The target is a bacterial acyltransferase, or possibly one domain of it: MIDKGAELVIGDNVELRRNLEIRVHQSSKVEIQSNVRLDRGVRILSTNSATILLEEGVRVGLYSVLNGGDSIKVGRKSLISGFVYLQTSMHGFKNKEVEVQAQGYEHAPVRLESDCWLGTHVVVLPGVTLGKGVVVGSNAVVSKSVEEYKVVGGIPAKEIKERG

The starting design is a minibinder of 82 residues: GVTRKMLNALLNLIESVGEMLLKVSPKDMTLEELQSYRKSQQEKYEYFRKNVKPEDLKELEEAFAEQQKQFDAAEARIKAAQ

This is the structural model for those sequences.
């Protein structure tokens, strides 16, 4: 589903598996560059004025969710395993009783630089940047940005070691 | 401790997973995949339950209890299709 002011761009040789959902609402954009693979059940949701960018060669595992109320970038060749949740919003939306200020609740971007690897069931919180080559262990909740080439894990995610 | 930012993110995850569970069909997710997802959600819940402020515990417990009902229903649908 794509709103009138929204944009979806898909590059060459992109593989989109069954039961995936891409929603581009309001004035937002989703760009999926060449050689990206989105596995079954993946959901990419873009709203506001966010941009979701999946750079060349990115793979996103089954049932992972990229929830872009603010911008999301996944850098070249990064591997996102199944059941990963990239969150850019800090407040819930489920109740009409929520005041007008819910329209202005906090958003913060999520960025993964190139060559990141996220294990299964990882959750990345709003405002987190993962530097080049970061590895995140399965089931981790990443609440703070991670410097390039670190390996992190756990809840909340903490450094386990460096690569190399 | 668990910050309000972390709790809000978990609550949003719980709700998002619940909405997906209402839509999932037996042909789209195996029982093993569903049970693995359920286990991961339980592990996150156990950490948060032990580490949230007392005043936040009821909100977390109610959200998780609802998600468990949604997992129960989804598992039943998948088992019935086998």

The binder's first helix lies along target Tyr85, Gln87, Met90, His91 and Leu125. The loop after it meets target Arg18, Arg40, Tyr63 and Phe83, and the second helix runs past target His121, Asn139, Val141 and Ile155. All structures and effects on binding here are a model's predictions, presumably reasonable but never measured. Each mutant is made from, and compared with, the best design so far, called the template.

Problem: Is the mutant with leucine in place of Asn12 and histidine in place of Tyr37 predicted to bind less well than the starting template?

Solution: No, better, and it becomes the template. In the first helix, Asn12 touches target Gln87 and hydrogen-bonds to the His91 backbone, whereas leucine nestles among target Ser89, Met90, His91 and Tyr105, plausibly burying more nonpolar surface. In the second helix, histidine keeps tyrosine's contacts with target Phe83 and His121. Neither mutation can take sole credit here.

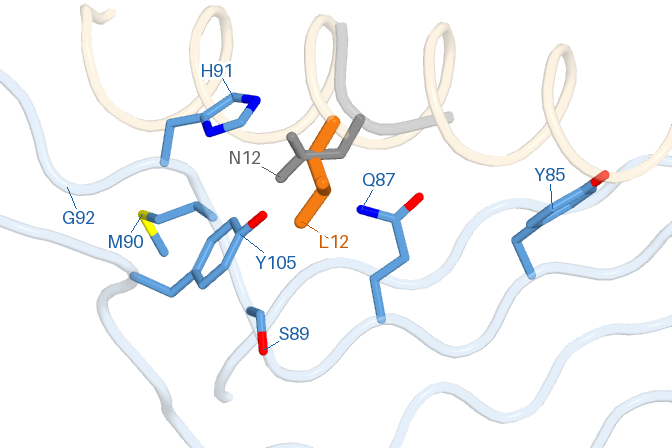
Leucine (orange) in place of Asn12 (gray), with target residues including Ser89, Met90, His91 and Tyr105 in blue. Only one of the repeated predictions is pictured each time, with dashes for its possible hydrogen bonds; only those that persist from model to model count as bonds in the text.

Problem: Compared with the template, does glutamate in place of Arg4 improve predicted binding?

Solution: No, it is on a par, and the template stays. Either side chain, early in the first helix, rests against target Phe93, suggesting that charge matters little there.

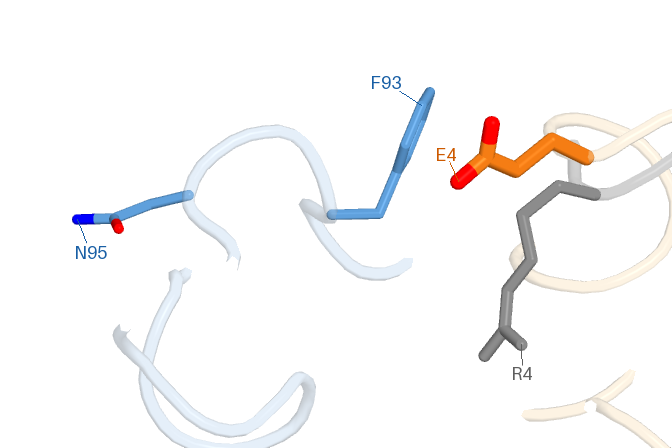
Glutamate in place of Arg4, near target Phe93 and Asn95.

Problem: Weaker or stronger in the model: the binder with glutamine in place of Met29?

Solution: Much weaker. This loop methionine lies against target Tyr63 and Phe83, while glutamine keeps only Tyr63, and binder Glu33 also loses Phe83. The aromatic rings probably suit a flexible, nonpolar side chain better than an amide.

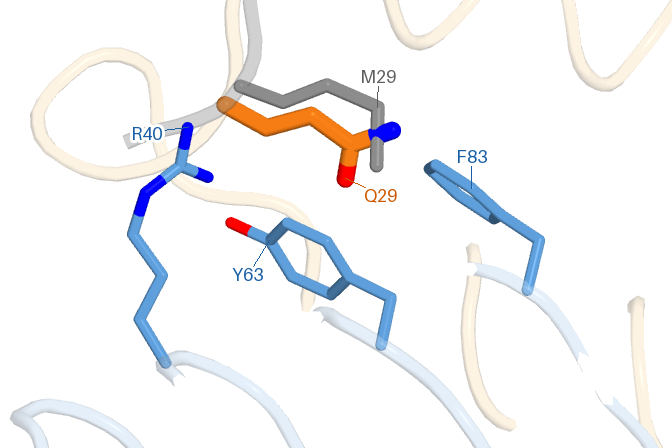
Glutamine in place of Met29, near target Arg40, Tyr63 and Phe83.

Problem: Should we expect alanine in place of Tyr47 to leave binding intact, or change it?

Solution: Expect a change for the better, making this the template. Tyrosine in the second helix touches target Ile155 and Pro156, and alanine reaches only Ile155. However, binder Lys44 gains a hydrogen bond to target Asn139, and binder Phe48 meets target Val141. Removing the ring may let the helix settle more favorably.

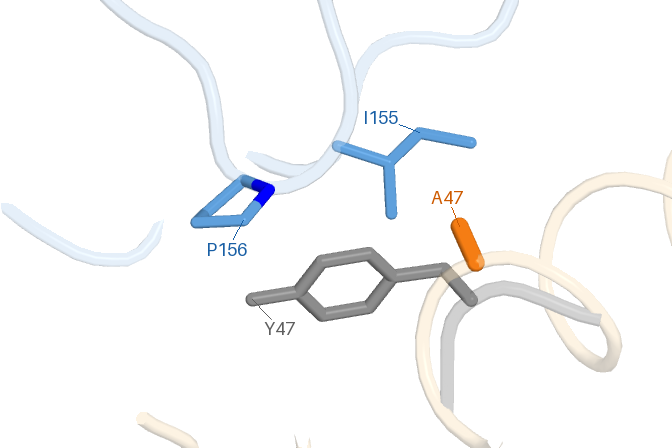
Alanine in place of Tyr47, near target Ile155 and Pro156.

Problem: Is the mutant with leucine in place of Ser40 and glutamine in place of Glu43 predicted to bind less well than the template?

Solution: Yes, less well. Leucine touches target His121 and Asn139, but its side chain cannot make serine's hydrogen bond to Asn139. Glutamine keeps glutamate's bond to that same residue. The lost hydroxyl may be the cost, though these second-helix mutations are not tested separately.

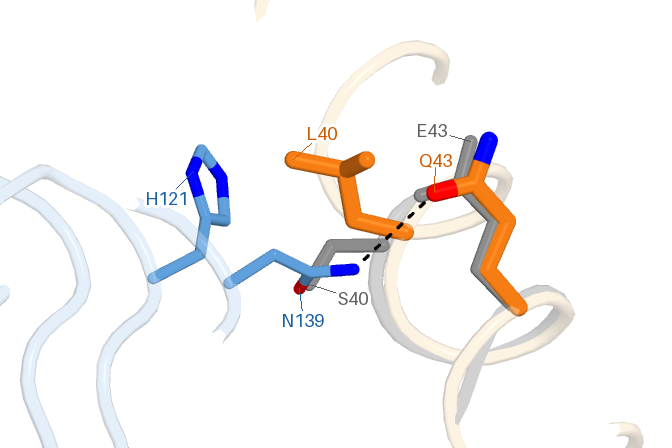
Leucine in place of Ser40 and glutamine in place of Glu43, near target His121 and Asn139.

Problem: Compared with the template, does tyrosine in place of Leu13 improve predicted binding?

Solution: Yes, it improves, and the mutant becomes the template. Both side chains reach from the first helix to target Tyr85 and Val123, and binder Met6 now touches target Leu125. An aromatic ring may cover the same patch more fully.

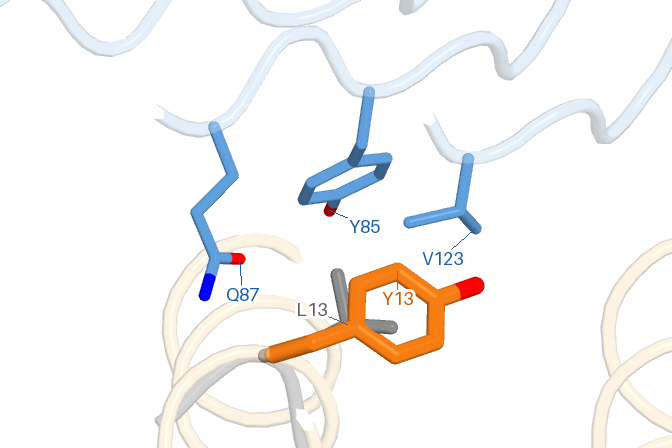
Tyrosine in place of Leu13, near target Tyr85, Gln87 and Val123.

Problem: Weaker or stronger in the model: the binder with valine in place of Lys5 and phenylalanine in place of Asn8?

Solution: Weaker. Valine retains lysine's contacts with target Met90 and Phe93. Phenylalanine stays against target His91 and Phe93 and adds Val100, but gives up asparagine's hydrogen bond to the His91 backbone. That bond may outweigh the added surface, although either first-helix mutation could be responsible.

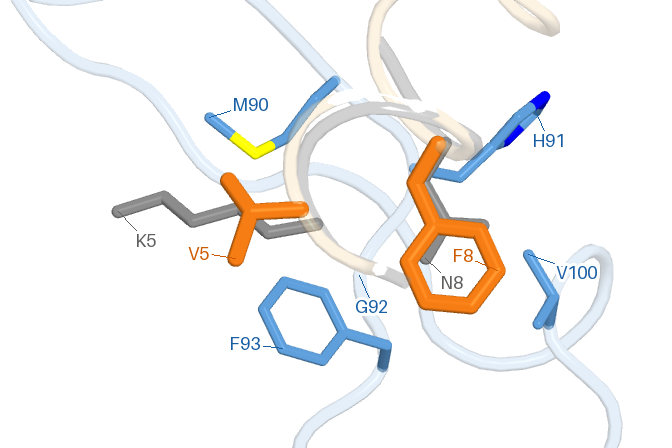
Phenylalanine in place of Asn8 and valine in place of Lys5, near target Met90, His91, Phe93 and Val100.

Problem: Should we expect glutamine in place of Met20 and proline in place of Lys44 to leave binding intact, or change it?

Solution: Expect a large change for the worse. Lys44 hydrogen-bonds to target Asn139 and the His121 backbone while lying along Val123, Val141 and Ile155. Proline keeps only Ile155 and may distort the second helix. In the first helix, glutamine trades methionine's packing against target Tyr63 for a bond to its backbone. Proline is the likelier cause, but is not isolated.

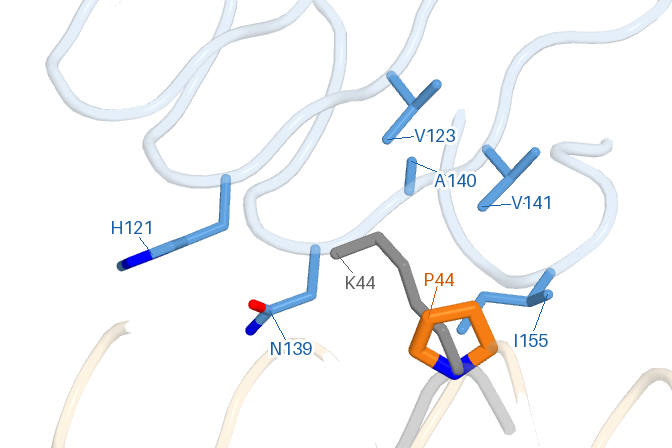
Proline in place of Lys44, near target His121, Val123, Asn139, Val141 and Ile155.

Problem: Is the mutant with phenylalanine in place of Tyr13 and leucine in place of Met20 predicted to bind less well than the template?

Solution: No, about as well, and the template stays. Phenylalanine still meets target Tyr85 and Val123, suggesting that tyrosine's hydroxyl is dispensable. Leucine exchanges methionine's contact with target Tyr63 for one with Val65.

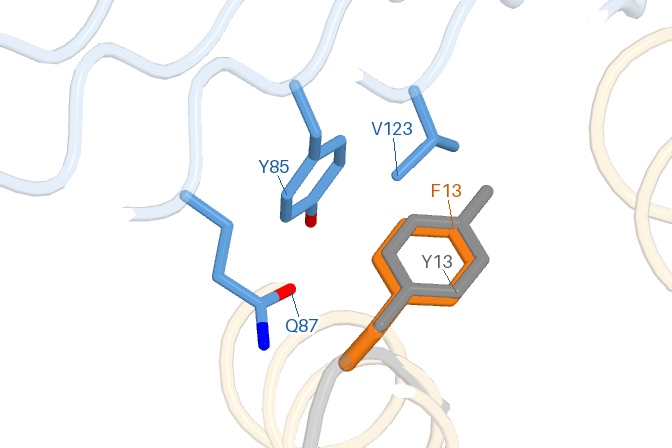
Phenylalanine in place of Tyr13, near target Tyr85, Gln87 and Val123.

Problem: Compared with the template, does aspartate in place of Lys44 improve predicted binding?

Solution: No, it declines. Aspartate loses lysine's hydrogen bonds and only grazes target Asn139, Val141 and Ile155. It is probably too short to span the nonpolar patch, and a carboxylate cannot replace lysine as a hydrogen-bond donor.

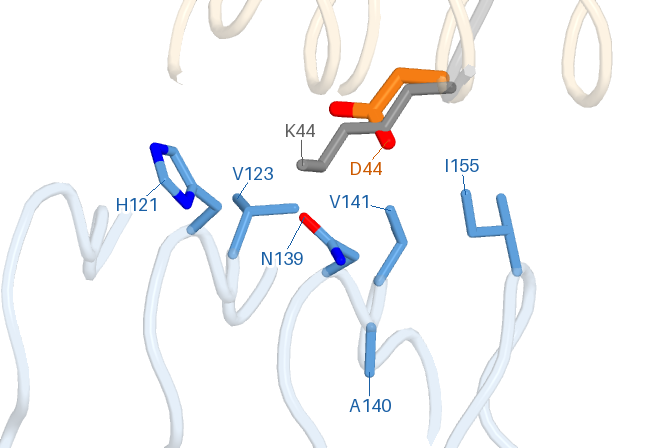
Aspartate in place of Lys44, near target His121, Asn139, Val141 and Ile155.

Problem: Weaker or stronger in the model: the binder with glycine in place of His37?

Solution: Neither, so histidine stays. Its ring sits against target Phe83 and His121, whereas glycine scarcely reaches His121. A new hydrogen bond from binder Ser36 to target His121 may compensate, or the ring may simply contribute little.

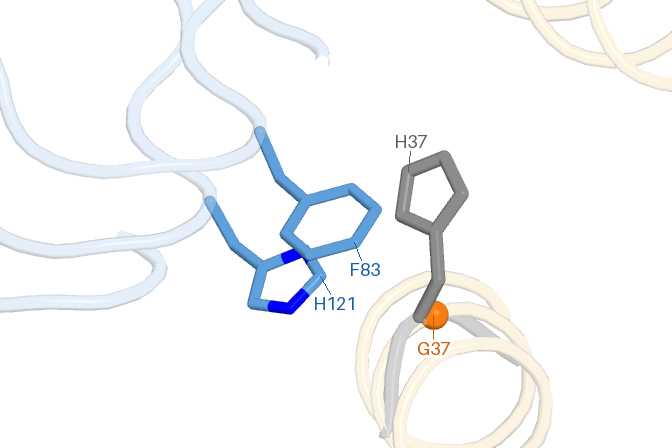
Glycine in place of His37, near target Phe83 and His121.

Problem: Should we expect asparagine in place of Leu12 and leucine in place of Tyr13 to leave binding intact, or change it?

Solution: Expect a change for the worse. Both mutations restore starting residues. Asparagine bonds to the backbone of target Ser89 and touches His91, but loses Met90 and Tyr105. Leu13 still meets target Tyr85 and Val123. Together they probably bury less nonpolar surface.

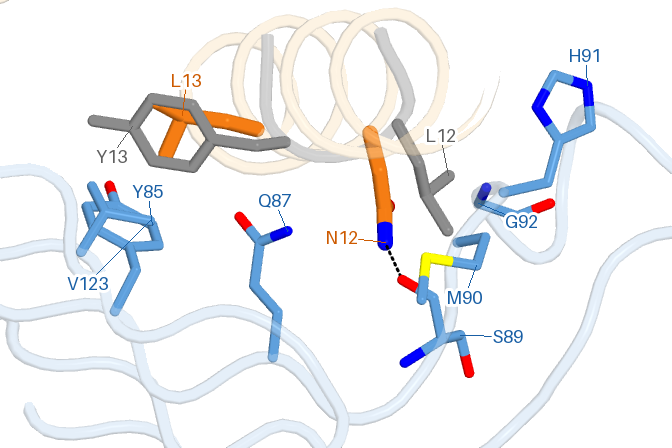
Asparagine in place of Leu12 and leucine in place of Tyr13, near target Tyr85, Ser89, Met90, His91 and Val123.

Problem: Is the mutant with tyrosine in place of Leu10 predicted to bind less well than the template?

Solution: No, about as well, and the template stays. This first-helix leucine touches target Leu125, while tyrosine merely brushes target Val141, so the original contact appears dispensable.

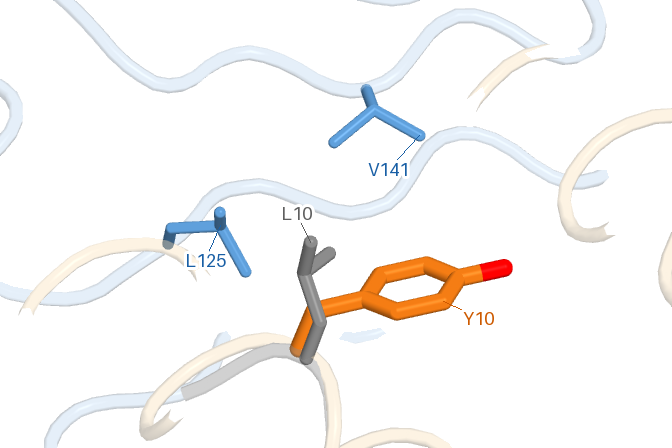
Tyrosine in place of Leu10, near target Leu125 and Val141.

Problem: Compared with the template, does asparagine in place of Glu15 improve predicted binding?

Solution: No, it declines sharply. Glutamate hydrogen-bonds to target His91, while the shorter, neutral asparagine finds no lasting partner. Binder Asn8 also loses its hold on target His91, suggesting that Glu15 helps position this stretch of the first helix.

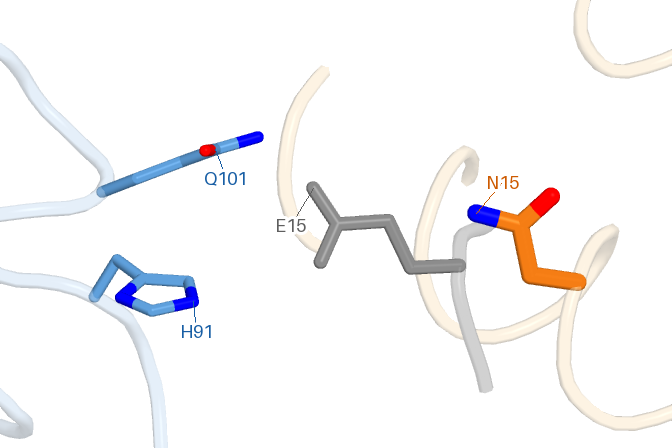
Asparagine in place of Glu15, near target His91 and Gln101.

Problem: Weaker or stronger in the model: the binder with asparagine in place of Leu12 as its only mutation?

Solution: Much weaker. Leucine's contacts with target Ser89, Met90, His91 and Tyr105 give way to faint ones with Tyr85 and Gln87, and binder Asn8 loses target His91. This isolates the value of Leu12, probably as a nonpolar anchor. The contacts do not clearly explain why the loss is milder when Leu13 accompanies the mutation.

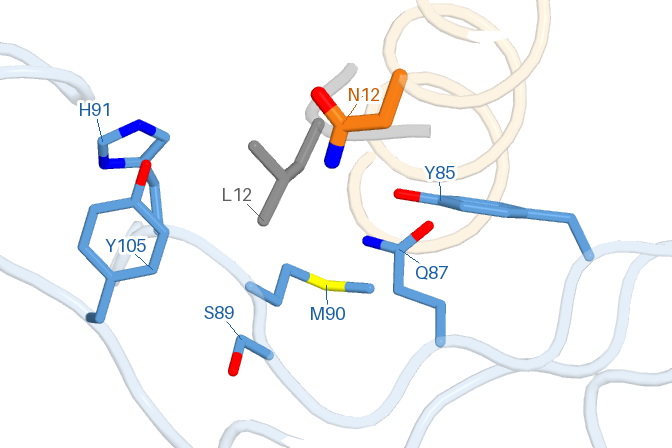
Asparagine in place of Leu12, near target Tyr85, Gln87, Ser89, Met90, His91 and Tyr105.

Problem: Should we expect glutamate in place of Ala9 and isoleucine in place of Lys44 to leave binding intact, or change it?

Solution: Expect a large change for the worse. Ala9, in the first helix, touches target Pro126 and bonds through its own backbone to target Gln87. Glutamate loses that bond and brings a charge against nonpolar target Met90, Leu125 and Pro126. Of lysine's partners, isoleucine keeps only target Val141. Both mutations plausibly contribute.

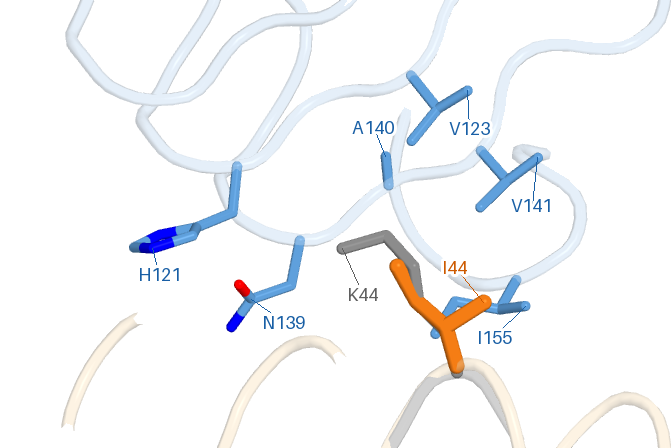
Isoleucine in place of Lys44, near target His121, Val123, Asn139, Val141 and Ile155.

Problem: Is the mutant with phenylalanine in place of Lys44 predicted to bind less well than the template?

Solution: Yes, less well. The ring touches only target Val141 and makes none of lysine's hydrogen bonds, while binder Glu43 loses its bond to target Asn139. Nonpolar bulk seems a poor substitute for a flexible chain with a donor at its tip.

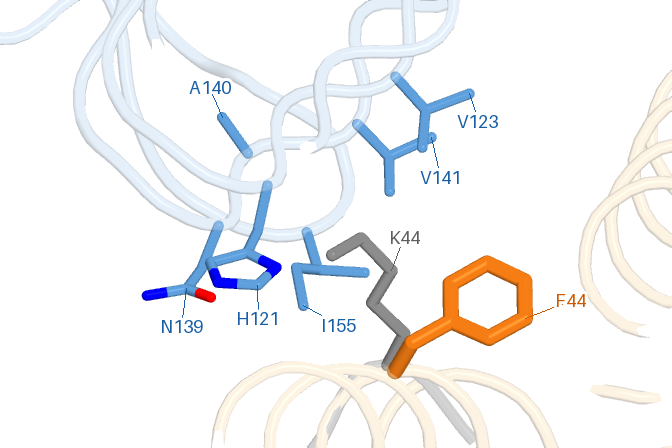
Phenylalanine in place of Lys44, near target His121, Val123, Asn139, Val141 and Ile155.

The best design carries forward Leu12, Tyr13, His37 and Ala47. It is predicted to bind far better than the start, and its interface is modelled with confidence. Its sequence is: GVTRKMLNALLLYIESVGEMLLKVSPKDMTLEELQSHRKSQQEKYEAFRKNVKPEDLKELEEAFAEQQKQFDAAEARIKAAQ

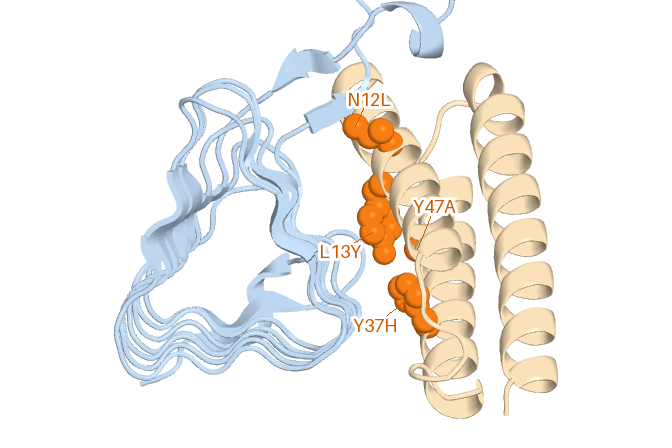
The whole final complex, with the target in pale blue, the binder in pale orange and the side chains that differ from the start as orange spheres.

In the binder's first helix, the predictions favor a nonpolar leucine at position 12 against target Met90, His91 and Tyr105, and an aromatic ring at 13 over target Tyr85 and Val123. They also favor keeping the hydrogen bonds to target His91 from Glu15 and, less certainly, Asn8. In the loop, they favor methionine at 29 against target Tyr63 and Phe83. In the second helix, they favor a small residue at 47 and lysine at 44, which crosses nonpolar surface to bond with target His121 and Asn139.

Binder positions 4, 10 and 37 appear tolerant of the changes tried. The predictions argue against asparagine at 12 or 15, glutamine at 29 and every tested replacement of Lys44. On the weaker evidence of paired mutations, they also discourage a bulky charged residue at 9 and the loss of the hydroxyl of Ser40.